User: What surface of the target does this minibinder cover?

Reply: It covers a largely hydrophobic patch of helices and strands on a GAF domain-containing protein from Micrococcaceae. The binder's second helix lies across the patch, its first helix sits alongside, and its N-terminal loop follows the target's strand edges. All structures and outcomes here are predictions from a model, with no experimental test behind them.

User: Here are the sequences, and every swap I ask about is in the binder.

Target: MEELTVVFARLKGLLLTELKAGQAVEDLAEAVKKSVPGSLGAGVSLIDDQGRRRSTGYTDDVVAAADALQYELGQGPCLTAWAAESTVQIDDVQQDDRWPLWSEAVAGLPLRSTLSTALIHDGKSIGALKVYSPLPSAFSTQHRK

Starting binder: MPAVSLKVPDFDTVEEAIKYADENKEKEARKYYEENGGDLIGYIAVYVQYFIIIIETKIRINQ

Predicted complex (target, then binder):
């Protein structure tokens, strides 16, 4: 958690002087990547009440592409997490059939396991957090202790 | 599985939002972590939500 403390201190300085929401969200995504064991990429999105991404931050093009495909196809783990105000875990994209169009679209990416969770403030889903790994089962419940 | 949910007050200034986050984020994140079987993602999500609340406060005040 030392990584989150350092990022929080740096972003406080930026927020007190000048804020660019895209840069702040990008820096948050980097902090998430560094804080989650086994992750090779992360994303953070601010999502409005119509389900549109207002500000996004991604650590890499793989996460960015996988997220964009969810919105293009109207299905996927992060959209589902945001809409259902829940956490969605995929142990292996190649074995999961909940979002078949999205799974086919990302099949060529080095992305095998993901964890997506809604960000909820005052009863409203205001965004989503996601992490991914090119290894299956990187975020299984057996490793959350 | 339920996601992390925060209820925090509206703030009149970004400085108030930052002060509130500084005073509360670690204890809320640790509380969530301990209550949910060591959920690291939930811990991180609390921190991220406090950052987002500060960002949203700045956007609201500047609009």
């Amino acid at each position: 958690m030392e990584e989150l403390t350092v990022v929080f201190a740096r972003l406080k300085g930026l927020l007190l002087t000048e804020l660019k929401a895209g840069q702040a969200v990008e820096d948050l995504a980097e902090a998430v990547k560094k804080s989650v064991p086994g992750s090779l990429g992360a994303g953070v999105s601010l999502i409005d009440d119509q389900g549109r991404r207002r500000s996004t931050g991604y650590t890499d093009d793989v996460v960015a592409a996988a997220d964009a495909l969810q919105y293009e196809l109207g299905q996927g783990p992060c959209l589902t997490a945001w809409a259902a105000e829940s956490t969605v875990q995929i142990d292996d994209v190649q074995q999961d059939d909940r979002w078949p169009l999205w799974s086919e679209a990302v099949a060529g990416l080095p992305l095998r396991s993901t964890l997506s969770t809604a960000l909820i403030h005052d009863g409203k889903s205001i965004g989503a957090l996601k992490v991914y790994s090119p290894l299956p089962s990187a975020f299984s419940t057996q490793h959350r202790k | 599985m339920p996601a992390v949910s925060l209820k925090v007050p509206d703030f009149d200034t970004v400085e108030e939002a930052i002060k509130y986050a500084d005073e509360n984020k670690e204890k809320e994140a640790r509380k969530y972590y301990e209550e949910n079987g060591g959920d690291l993602i939930g811990y991180i999500a609390v921190y991220v939500q406090y950052f987002i609340i500060i960002i949203e406060t700045k956007i609201r005040i500047n609009q």

What does F51→D do in the first trial?

Reply: It is predicted to be severely damaging. F51, in the second helix, rests against target V7, F8, L11 and L28, and with aspartate the model finds no reliable pose. Burying a charge among those oily side chains is probably too costly.

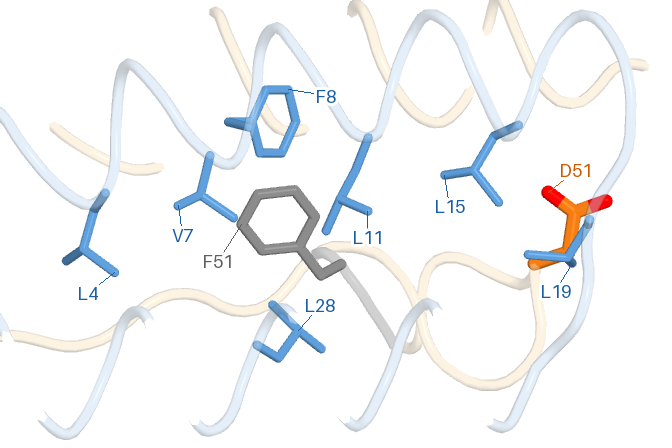
F51→D laid onto the earlier pose by target V7, F8, L11 and L28, with the old side chain gray, the new orange and target residues blue. In every panel, a dashed line is a polar contact in that particular model; the discussion ignores those that don't recur across predictions.

User: What about M1→L with K25→W?

Reply: Predicted binding is about the same, so the starting design stays. L1 keeps the backbone hydrogen bond and packing with target T87, and W25, in the first helix, meets target F8 as lysine does. A backbone bond needs no particular side chain, which may explain the tolerance at position 1.

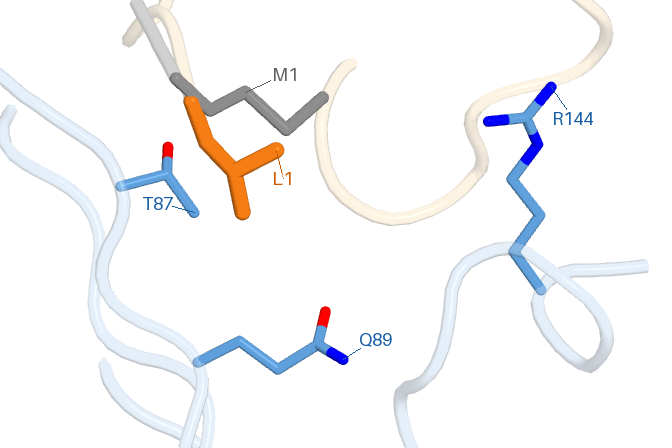
M1→L beside target T87, Q89 and R144.

User: And F51→Y?

Reply: This swap is predicted to be tolerated, without a gain, and is not kept. Tyrosine still lies against target F8, L11 and L28, though no longer V7. Together with the aspartate result, this suggests the site needs a large, uncharged ring and can accept a hydroxyl.

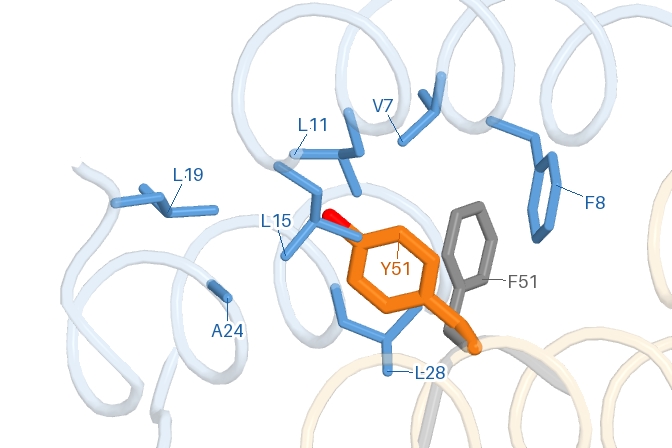
F51→Y among target F8, L11 and L28.

User: How do D22→E and Y43→F fare together?

Reply: The pair is predicted to bind far worse. In the starting design, D22 forms a salt bridge with target K12 and Y43 touches target M1; the variant has no dependable pose. Both swaps are chemically mild, and neither can be singled out as the cause.

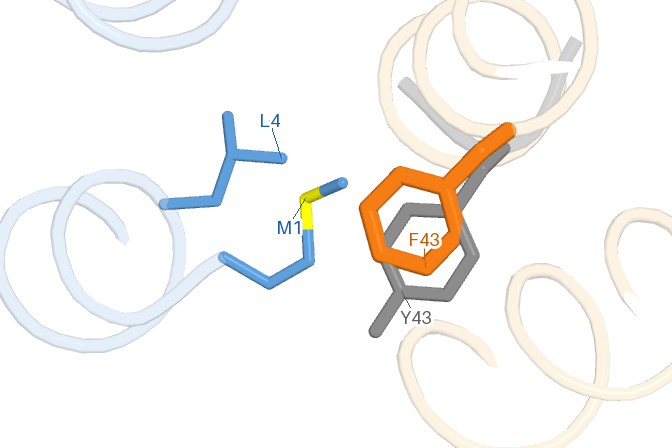
Y43→F laid onto the earlier pose, near target M1 and L4.

User: What happens with I41→Y?

Reply: Heavy damage is predicted. I41, early in the second helix, nestles against target V36 and L115, whereas the tyrosine variant cannot be placed with confidence. The longer ring and its hydroxyl may not fit there.

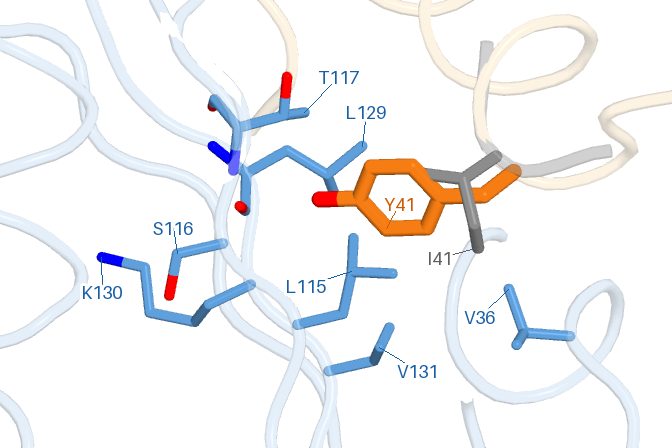
I41→Y laid onto the earlier pose, near target V36, L115 and L129.

User: And I44→V?

Reply: The variant is predicted to bind worse. Isoleucine contacts target L4, V32 and S35, but the pose shifts and valine meets target L28 and L119 instead. Binder I41 also loses target V36. The missing carbon seems to help seat the helix.

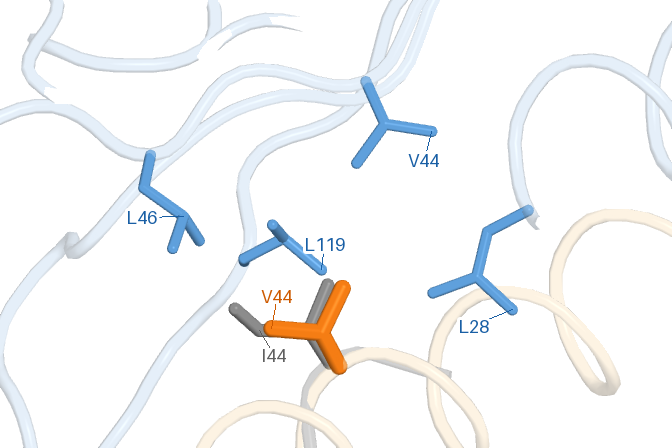
I44→V near target L28 and L119, with the old binder laid onto the new pose.

User: What does V48→A do?

Reply: It is predicted to be damaging. This mid-helix position trades target L119 for L28, and binder L6 loses its backbone bond to target I120. New hydrogen bonds elsewhere do not compensate, perhaps because alanine leaves hydrophobic space unfilled.

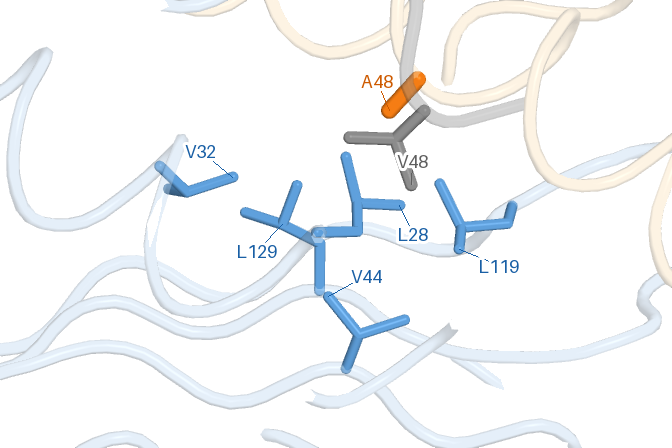
V48→A near target L28, V32 and L119.

User: What about G37→P?

Reply: Little change in binding is predicted, and the swap is dropped. In the loop before the second helix, glycine only grazes target R144 and K145, and proline only R144. Such a peripheral position plausibly matters little, although contacts shift elsewhere.

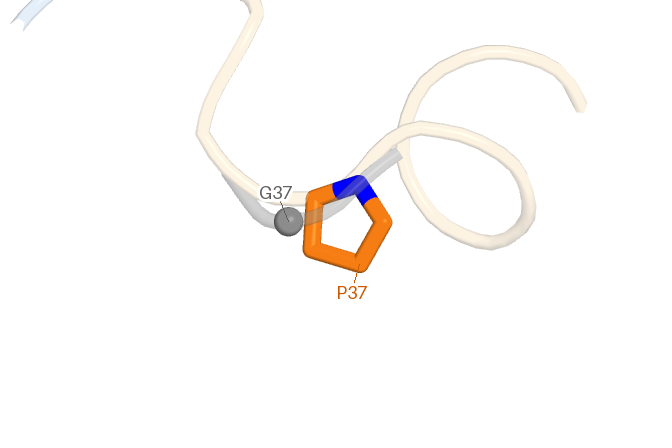
G37→P, with no target residue close enough to be drawn.

User: And I55→F?

Reply: This variant is predicted to bind much worse. I55, late in the second helix, sits against target A21 and A24, and phenylalanine leaves no convincing pose. Those small alanines let the helices approach closely, so a ring probably crowds them.

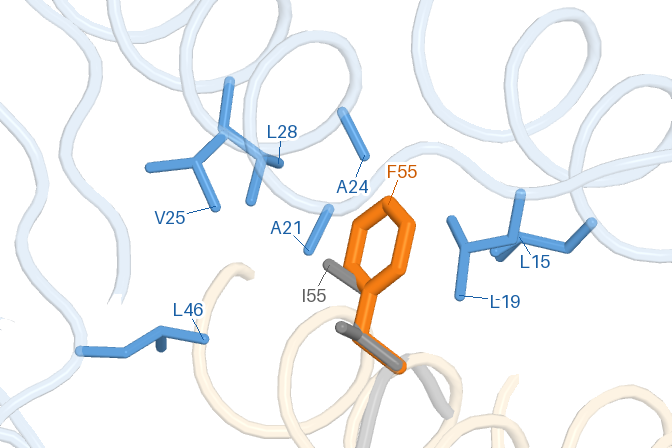
I55→F laid onto the earlier pose, near target A21 and A24.

User: How does A45→I fare?

Reply: It is predicted to be advantageous, and this variant becomes the best design so far. Alanine hardly reaches target T117, L119 and L129 on the strands beneath the second helix. Isoleucine settles against T117, and binder I41 gains target F139 and R144. The larger side chain apparently fills spare room.

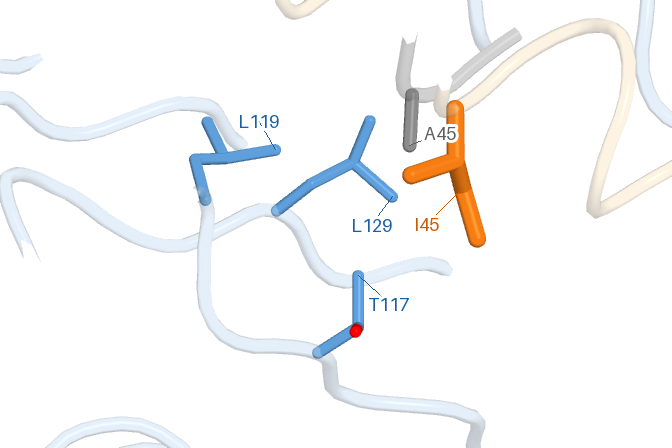
A45→I over target T117, L119 and L129.

User: Building on that, what do V14→I and Q49→Y do?

Reply: Together they are predicted to bind worse than the best design so far. Position 14, in the first helix, loosens its contact with target L15. Y49 keeps glutamine's packing on target L119 and hydrogen bond to the I120 backbone, and adds packing on I120 and H121. Extra contact is no guarantee of a gain, but the blame cannot be assigned to either swap.

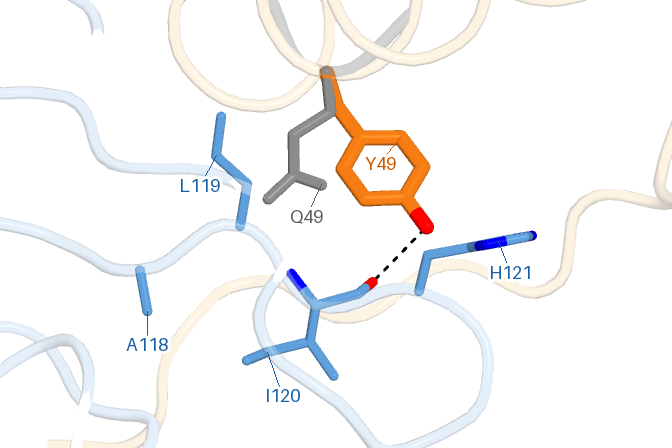
Q49→Y beside target L119, I120 and H121.

User: What about I18→Q?

Reply: Here the swap is predicted to be damaging. In the first helix, isoleucine touches target K12 and L16, while glutamine keeps only L16. Binder L6 also loses its backbone bond to target D122, so the cost may lie partly away from the swapped residue.

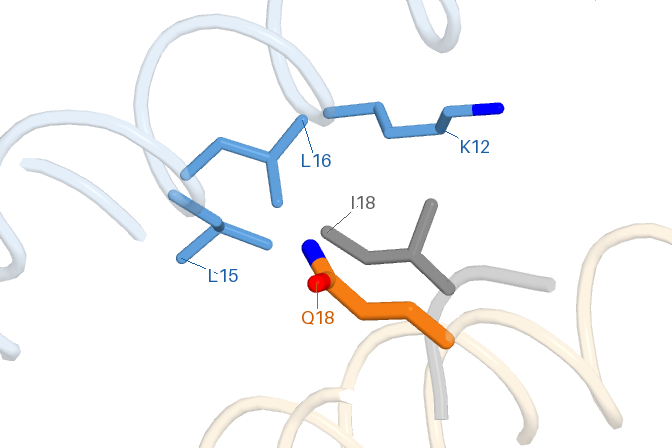
I18→Q near target K12, L15 and L16.

User: And D39→K?

Reply: Far worse binding is predicted. D39, just before the second helix, forms a salt bridge with target R144, and the lysine variant has no trustworthy pose. Reversing the charge likely turns attraction into repulsion.

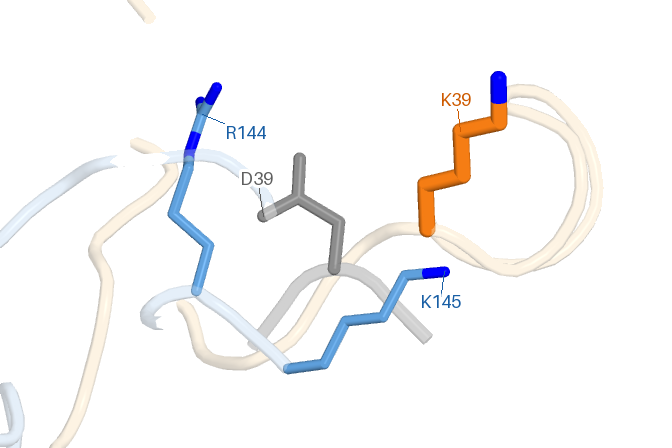
D39→K laid onto the earlier pose, near target R144 and K145.

User: What does A3→N do?

Reply: The result is predicted to bind worse. In the N-terminal loop, alanine makes a backbone bond with target E85 and tucks against S86, A118 and I120. Asparagine retains only I120, suggesting that a larger, polar side chain keeps the loop from lying flat.

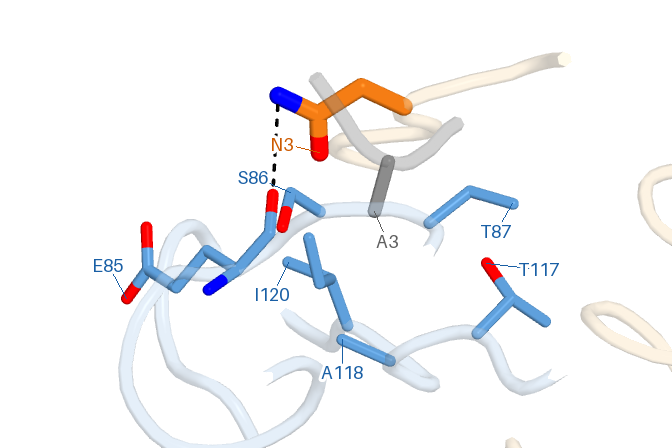
A3→N near target E85, S86, A118 and I120.

User: How about V8→T with Q49→I?

Reply: This pair is predicted to bind better and joins A45→I in the best design so far. V8 packs with target H121 and bonds to it through the backbone; T8 hydrogen-bonds to H121 and, through its backbone, to D122. I49 stays on target L119 but gives up the bond to I120, which gains a backbone partner in binder V4. Threonine plausibly suits the polar loop and isoleucine the oily strand, though their contributions cannot be separated.

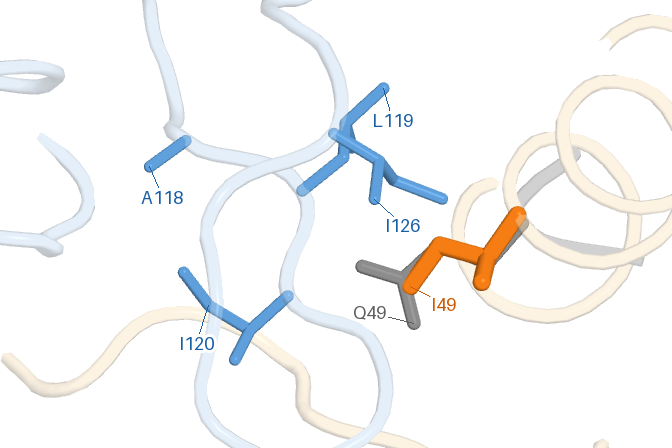
Q49→I near target L119, I120 and I126.

User: What does I18→Q do in this design?

Reply: Now it is predicted to be advantageous, and it is carried forward. Glutamine keeps target K12 this time and releases L16, while binder Y47 and Y50 gain target F8. The contacts do not fully explain the reversal, but the effect appears to depend on the swaps at 8 and 49.

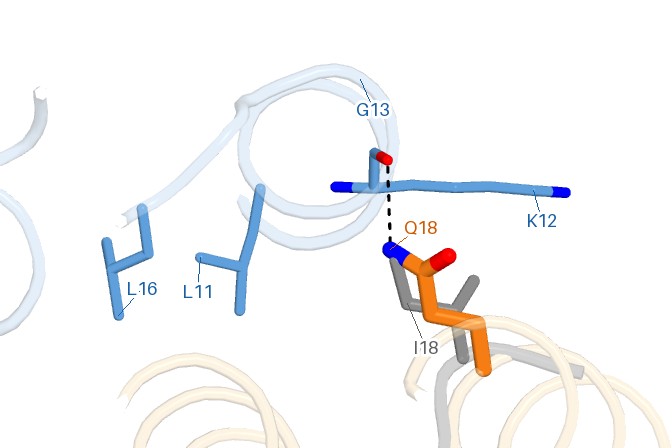
I18→Q near target L11, K12 and L16.

User: And I41→G?

Reply: The swap is predicted to be very damaging and is not kept. Isoleucine contacts target V36, L115 and F139, whereas glycine holds nothing steadily, and binder L40, I44 and I45 each lose a contact. Given the tyrosine result too, this pocket seems to need a medium-sized hydrophobic side chain.

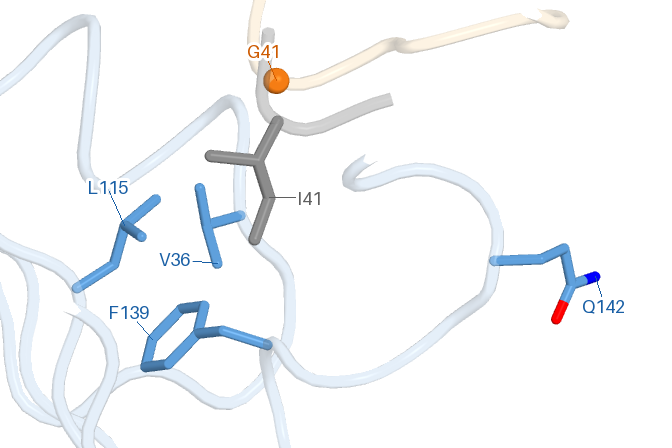
I41→G near target V36, L115 and F139.

User: Which design comes out best overall?

Reply: The one carrying V8→T, I18→Q, A45→I and Q49→I. It is predicted to bind far better than the start, with a confidently modelled interface.

Final binder: MPAVSLKTPDFDTVEEAQKYADENKEKEARKYYEENGGDLIGYIIVYVIYFIIIIETKIRINQ

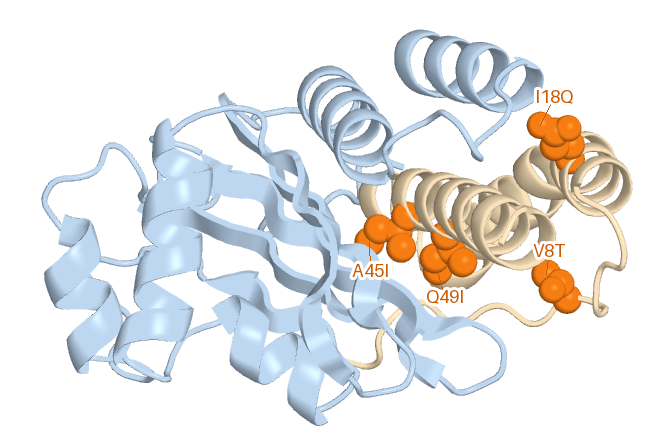
The final complex, with the target pale blue, the binder pale orange and the side chains that differ from the start as orange spheres.

User: So what does this target want from a binder?

Reply: The predictions favor a closely fitted hydrophobic helix. That means isoleucine at binder 41 and 44 beside target V36, isoleucine at 45 over target T117 and L129, and valine rather than alanine at 48. Position 51 needs an aromatic ring against target F8, L11 and L28, and 55 a compact aliphatic side chain near target A24.

Around that core, they favor a small residue at binder 3, backbone bonds to the target's strand edges, and aspartate at 39 near target R144. T8 and I49 are favored as a pair, and Q18 only in their company.

They argue against a charge at 51, the rings tried at 41 and 55, smaller side chains at 41, 44 or 48, lysine at 39, and combining E22 with F43.